# Refining an antibody Fv against a single-stranded DNA-binding protein

The target was a single-stranded DNA-binding protein from Alphaproteobacteria. The site comprised a helical stretch, nearby strand residues and several loops.

Target sequence: MQNVVFVGRLAADPQVTDDFGKAVFRLLENRGRDADGADRVVGVNCVSWAKGLNEKVIAPGLASGCEVMAIGAFVDNLYEAREGGQRAAKELVIRSLTVLDWASERSAGVPAAQAA

Starting antibody Fv: VH: QVQLPESGPRLVKPSETLSLTCSVSGESISRRGFLWTWIRQHPGKGLEWIGNIAPTGWKSYSPSLKTRLTISIDTSKNQFYLRLNSATAADTAVYYCARLPIYYNVKKLSPDDQDVWGQGTTVTVSS VL: DIVMTQSPLSLPVTPGEPASISCRSSQSLVDSEGNNYLDWYLQKPGQSPQLLIYLASNRASGVPDRFSGSGSGTYFTLKISRVEAEDVGVYYCMQDVTYLYTFGQGTKVEIK

In silico complex, binder last:
Amino acid sequence: MQNVVFVGRLAADPQVTDDFGKAVFRLLENRGRDADGADRVVGVNCVSWAKGLNEKVIAPGLASGCEVMAIGAFVDNLYEAREGGQRAAKELVIRSLTVLDWASERSAGVPAAQAA
Amino acid sequence: QVQLPESGPRLVKPSETLSLTCSVSGESISRRGFLWTWIRQHPGKGLEWIGNIAPTGWKSYSPSLKTRLTISIDTSKNQFYLRLNSATAADTAVYYCARLPIYYNVKKLSPDDQDVWGQGTTVTVSS
Amino acid sequence: DIVMTQSPLSLPVTPGEPASISCRSSQSLVDSEGNNYLDWYLQKPGQSPQLLIYLASNRASGVPDRFSGSGSGTYFTLKISRVEAEDVGVYYCMQDVTYLYTFGQGTKVEIK
Repeated sequence: MQNVVFVGRLAADPQVTDDFGKAVFRLLENRGRDADGADRVVGVNCVSWAKGLNEKVIAPGLASGCEVMAIGAFVDNLYEAREGGQRAAKELVIRSLTVLDWASERSAGVPAAQAA
Repeated sequence: QVQLPESGPRLVKPSETLSLTCSVSGESISRRGFLWTWIRQHPGKGLEWIGNIAPTGWKSYSPSLKTRLTISIDTSKNQFYLRLNSATAADTAVYYCARLPIYYNVKKLSPDDQDVWGQGTTVTVSS
Repeated sequence: DIVMTQSPLSLPVTPGEPASISCRSSQSLVDSEGNNYLDWYLQKPGQSPQLLIYLASNRASGVPDRFSGSGSGTYFTLKISRVEAEDVGVYYCMQDVTYLYTFGQGTKVEIK
């Protein structure tokens, strides 16, 4: 049984099907800076087939910037390329998800320049 | 310190729209990890969940009220709203707004992340 | 639609004695991680409801340790080890395993 643990932030709001049967989102991890001082970012595409998790947590609560710990297994998602032939994209199939930071604005914050 | 006062007309005529406002103070309504919730209590009876709205605009409605119900949010005013069309005497109740946390894989919530309820407002539907 | 059934519906108590309330759900409230999405609320006379227990067994902030919750799956229990006069009111269980929240009927606890 493969257990991959990935900690990262959502790149954008998740996409969840109307029946909650599928949720997809991309996680990003900043791995420091390269030699030129630019951020090194690793991303992983995630899919959840867990209707309960999708309905209770992912759809109502997750959004761009939320930090989560995802536990799951990588699978190859085979697809037909537009120019012909099969291609594969790796997806992390979510087994469990823990929200580490909801990334919400915890106060009705106004930038200091606007509040002056 | 978070407070959720409910406001709106206390008397509604049959067939008209029941409209309530929940004003959020002490925090931003955009704070995630919560559902902004309407719950009502009929005279002498128990609690009935009406619906939820998330800060993103995601919402869920009680199936029994869904065809008459609209819940909305205005983050610029720090408020969320209940509209229940075609009111009848059966809609007479005390209406509460609440902030309910989204629970998943937690062992303990901090005190700042627990539920908050308004004081309730009585709405009577009669001629 | 998940039906929540409480027992008893009325519970007269003597201060200092224990009390117990049960809640049964028509479907399992447990997820694959073992979490039970069952909360207990108390509505004291003339007040709004307030959370007592979340996720079946966790006390909310400020709730005295005489309150405890237990159970799993479809059967849950709230216990008060030594009832005090301020514990009177109506107790509700609520499930939130899905976005379609439902409450039990309520249990009225009163001093006899």

Residues are numbered sequentially along each chain, not by an antibody scheme. At the start, heavy CDR-H3 lay against target L53, V57, P60, L97 and W102. CDR-H2 covered target A59 and P60, and CDR-H1 reached target A63 and W102 through S104. The light chain met target E55 and K56. All structures and effects on binding were computed, not measured, with each outcome judged from a predicted interface. Each trial altered the baseline, meaning the best design up to that point.

Trial 1. Light Y99R replaced a CDR-L3 tyrosine that rested against target E55. Predicted affinity rose, and the replacement entered the baseline. The arginine touched target F20 and E55, forming both a salt bridge and a backbone hydrogen bond with the glutamate. Charge pairing probably outweighed the loss of two contacts elsewhere, heavy R31 with target S104 and heavy R32 with target A63.

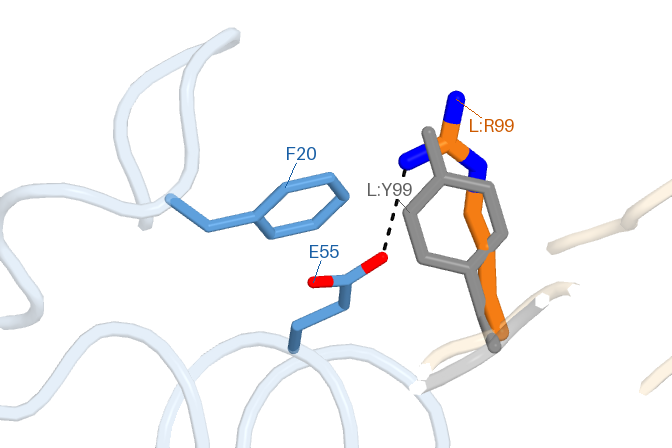
Light Y99R is shown with target F20 and E55, with the old side chain gray, the new one orange and target residues blue. These views use one predicted model apiece and draw its polar contacts as dashes; only those that persist from model to model count as bonds in the text.

Trial 2. Heavy I102V shortened a CDR-H3 isoleucine that lay against target V57 and W102. The calculation strongly disfavored it, and the baseline stood. No reliable binding arrangement emerged, so new contacts could not be assigned. Valine is only one carbon smaller, suggesting that this hydrophobic patch required a close fit.

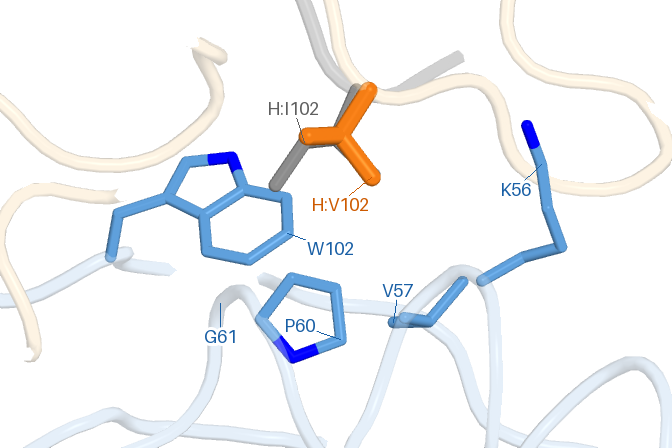
Heavy I102V is shown with target K56, V57, P60, G61 and W102.

Trial 3. Heavy Y104F removed the hydroxyl from a CDR-H3 tyrosine that contacted target L53, V57 and L97 and hydrogen-bonded to the L97 backbone. The replacement was predicted to weaken binding and was dropped. Phenylalanine kept the packing but lost the hydrogen bond, while heavy R31 regained target S104. The hydroxyl therefore appeared to contribute something beyond the ring.

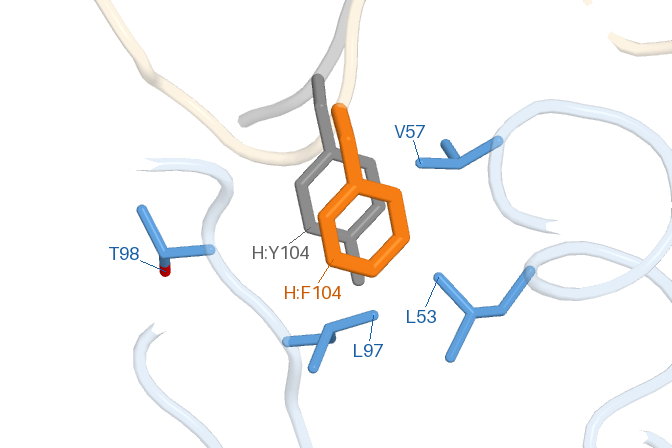
Heavy Y104F is shown with target L53, V57, L97 and T98.

Trial 4. Heavy R32S exchanged a CDR-H1 arginine, which leaned on target W102, for serine. Predicted affinity was essentially unchanged, and arginine stayed. Serine gave up the tryptophan contact but hydrogen-bonded to the backbone of target A103, so one interaction may have compensated for the other.

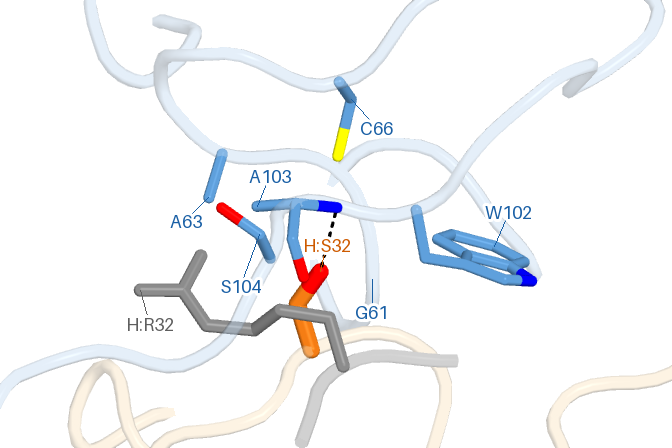
Heavy R32S is shown with target G61, A63, C66, W102, A103 and S104.

Trial 5. Heavy G33W put tryptophan in place of a CDR-H1 glycine that only grazed target W102. The design ranked far worse and was set aside. It could not be placed confidently on the target. There may have been no room for the large ring, or the loop may have needed glycine's backbone freedom.

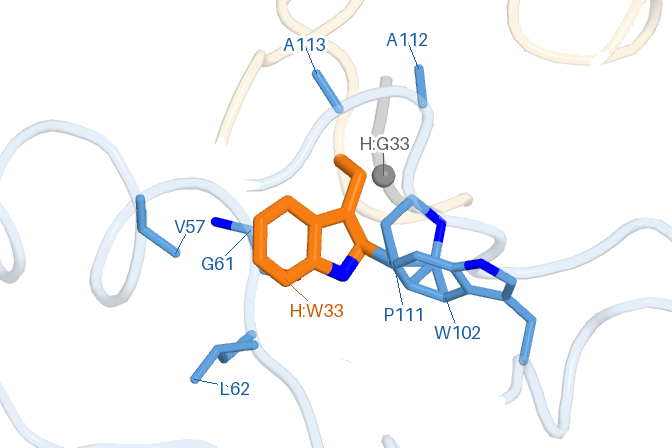
Heavy G33W is shown with target V57, G61, L62, W102, P111, A112 and A113.

Trial 6. Light R99K substituted lysine for the arginine that contacted target F20 and paired with target E55. Predicted affinity decreased, so arginine was retained. Lysine preserved the F20 contact and the backbone hydrogen bond but lost the salt bridge and packing with E55. Positive charge alone seemed insufficient, and arginine's broad guanidinium group probably met the carboxylate more readily.

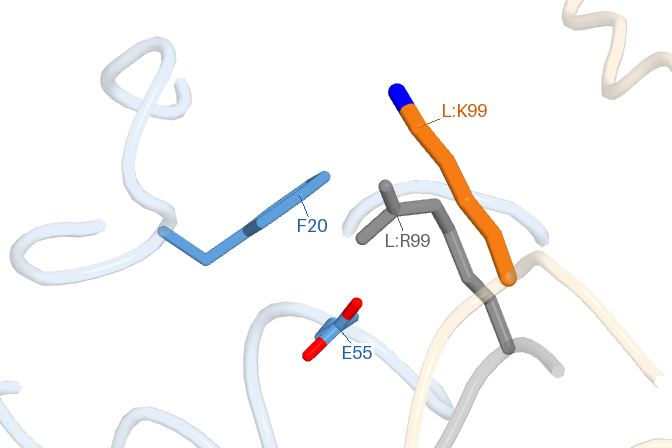
Light R99K is shown with target F20 and E55.

Trial 7. Heavy Y103L replaced a CDR-H3 tyrosine that made only glancing contact with target K56. The calculation favored leucine, which joined light Y99R in the baseline. Leucine likewise just brushed K56, while heavy R32 recovered its contact with target A63. The local contacts did not explain the gain, though an indirect effect on loop shape was possible.

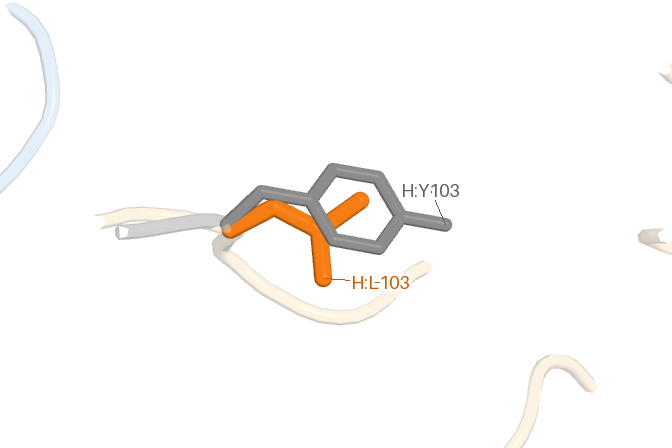
Heavy Y103L is shown with no target residue near enough to be drawn.

Trial 8. Heavy R32F replaced the arginine that now touched target A63 and W102 and made a backbone hydrogen bond to target S104. The design ranked about the same, leaving the baseline unchanged. Phenylalanine spread across target A63 and W102 through R106 as the antibody shifted. Heavy S28 gained a hydrogen bond to target E105, and heavy T56 bonded to the backbone of target A59 and P60. A wider set of contacts thus did not ensure higher predicted affinity.

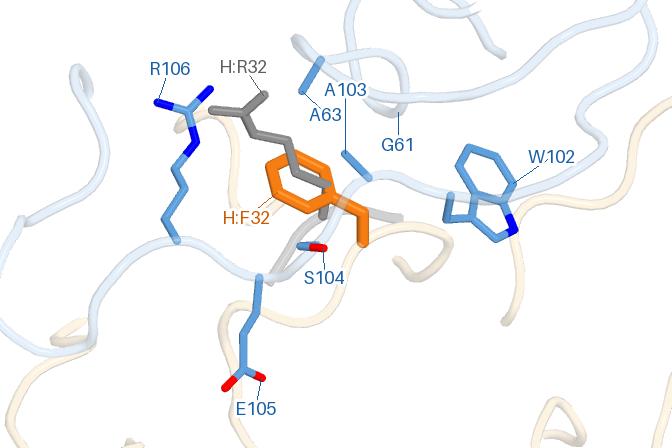
Heavy R32F is shown with target G61, A63, W102, A103, S104, E105 and R106.

Trial 9. Heavy Y104F was tried again, now beside heavy L103, where the tyrosine contacted target L53 and V57 without the earlier hydrogen bond. Predicted affinity fell, and tyrosine remained. Phenylalanine touched the same residues, so the contacts did not account for the difference. The bond to target L97 was probably not the whole reason for preferring tyrosine.

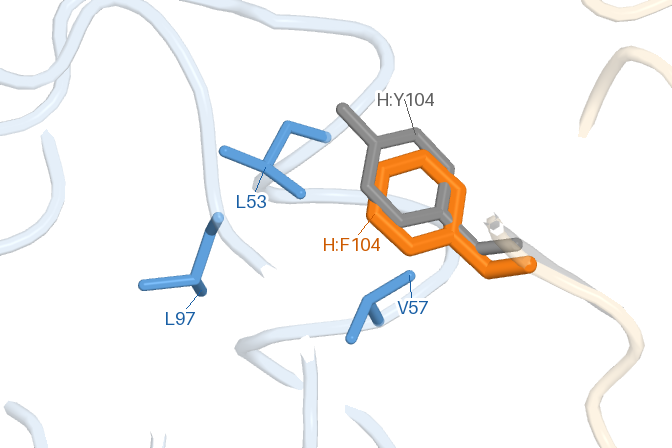
Heavy Y104F is shown with target L53, V57 and L97.

Trial 10. Heavy I102S placed a small polar residue where isoleucine met target V57 and W102. This was predicted to weaken binding greatly and was not kept. As with valine, the modelled complex was too uncertain to interpret. Loss of hydrophobic bulk was a plausible cause in both cases.

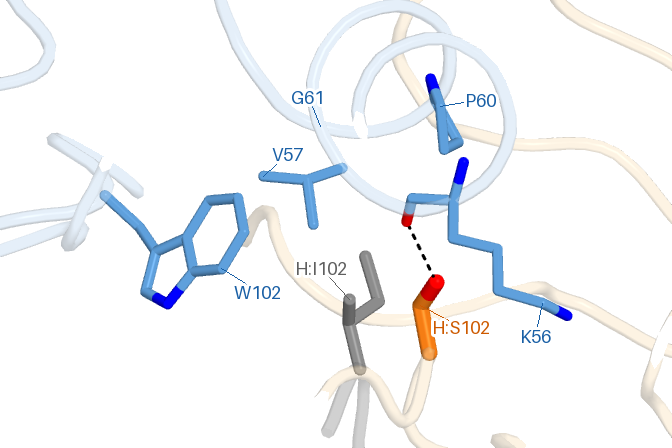
Heavy I102S is shown with target K56, V57, P60, G61 and W102.

Trial 11. Heavy I102L exchanged the same isoleucine, still against target V57 and W102, for its isomer. The design ranked worse, and isoleucine stayed. Leucine kept W102 but traded V57 for target P60, the antibody shifted, and heavy W58 reached target F20. The milder penalty than for valine or serine suggested that volume mattered most, with branching also contributing.

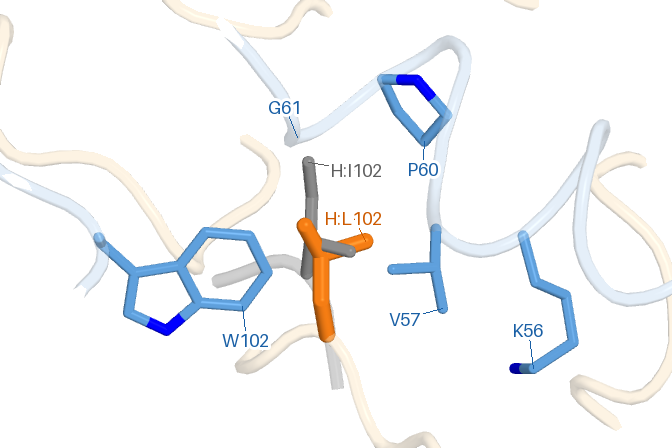
Heavy I102L is shown with target K56, V57, P60, G61 and W102.

Trial 12. Light E33D shortened a CDR-L1 glutamate that touched and hydrogen-bonded to target S96. Predicted affinity increased, and the replacement was carried forward. Aspartate had no stable target contact, but the partners of target K56 changed. That lysine gained a salt bridge with light D31, a hydrogen bond with the light V97 backbone and packing with heavy Y104, while losing light Y37 and its salt bridge with light D96. Heavy I102 also lost target V57. The benefit may have come from this rearrangement around K56.

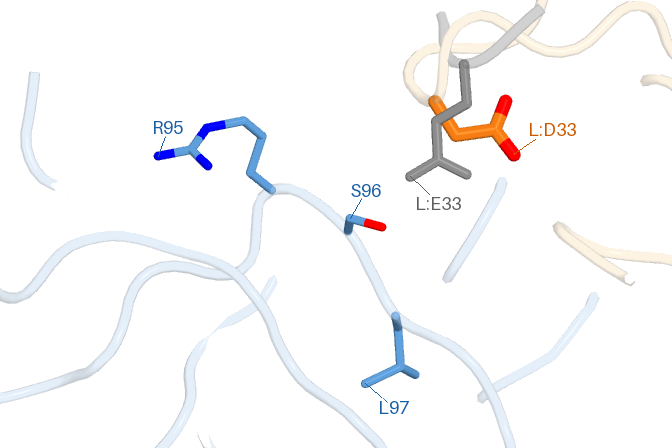
Light E33D is shown with target R95, S96 and L97.

Trial 13. Heavy R32A truncated an arginine that by now contacted target A63 and W102, hydrogen-bonded to the backbone of target W102 and A103, and bonded through its own backbone to target S104. Predicted affinity fell sharply, so the baseline held. Alanine kept only the W102 packing. The antibody shifted, heavy I102 gained target P60, and light R99 lost its backbone bond to target E55. Unlike serine or phenylalanine, alanine apparently offered nothing in compensation, although those two were tried on earlier baselines.

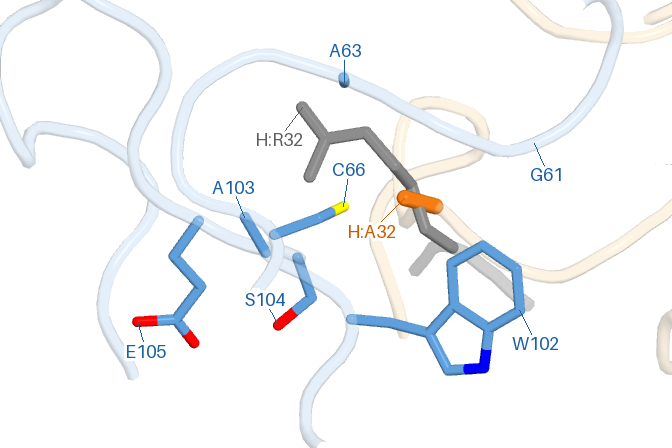
Heavy R32A is shown with target G61, A63, C66, W102, A103, S104 and E105.

Trial 14. Heavy Y104L replaced the tyrosine lying across target L53, K56 and V57. The calculation strongly disfavored leucine, and it was discarded. Leucine touched only target V57 and V99. Heavy I102 regained target V57 and light Y37 regained target K56, but hydrogen bonds from heavy N105 to target L97 and from light R99 to target E55 disappeared. Since phenylalanine had cost less, the aromatic ring probably helped seat the loop.

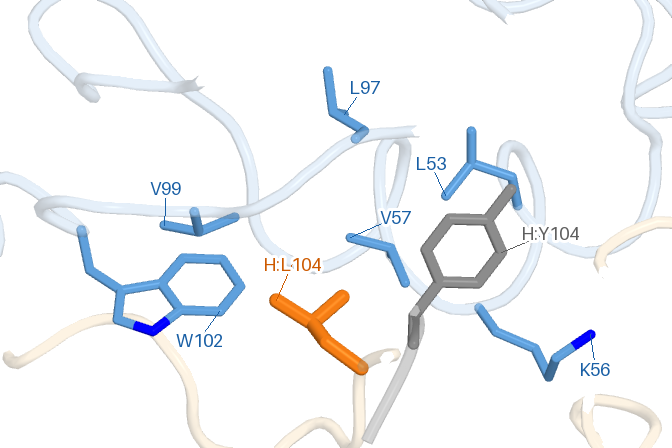
Heavy Y104L is shown with target L53, K56, V57, L97, V99 and W102.

The best design came from trial 12 and combined heavy Y103L with light E33D/Y99R. It ranked far better than the start, and its interface was predicted with moderate confidence.

Final antibody Fv: VH: QVQLPESGPRLVKPSETLSLTCSVSGESISRRGFLWTWIRQHPGKGLEWIGNIAPTGWKSYSPSLKTRLTISIDTSKNQFYLRLNSATAADTAVYYCARLPILYNVKKLSPDDQDVWGQGTTVTVSS VL: DIVMTQSPLSLPVTPGEPASISCRSSQSLVDSDGNNYLDWYLQKPGQSPQLLIYLASNRASGVPDRFSGSGSGTYFTLKISRVEAEDVGVYYCMQDVTRLYTFGQGTKVEIK

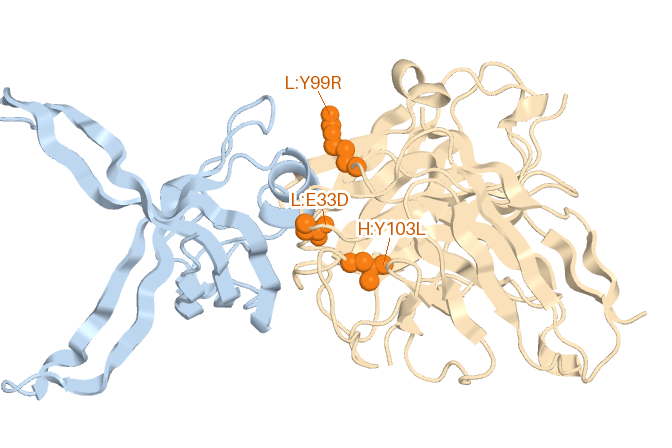
The final complex is shown with the target pale blue, the binder pale orange and the side chains that differ from the start as orange spheres.

Overall, the predictions favored a closely fitted hydrophobic center with polar contacts around it. The center called for isoleucine at heavy 102 against target W102 and tyrosine at heavy 104 along the target helix. Arginine at light 99 suited target E55, while aspartate at light 33 accompanied the pairing of light D31 with target K56. Leucine was preferred to tyrosine at heavy 103 for unclear reasons. Heavy 32 appeared to need either hydrogen bonding or broad packing along the target loop around A103. Heavy A54 and W58 against target P60, and heavy N105 bonded to target L97 and T98, also belonged to the interface but were never varied. The predictions argued against smaller or differently branched residues at heavy 102, loss of the hydroxyl or ring at heavy 104, alanine at heavy 32, tryptophan at heavy 33 and lysine at light 99.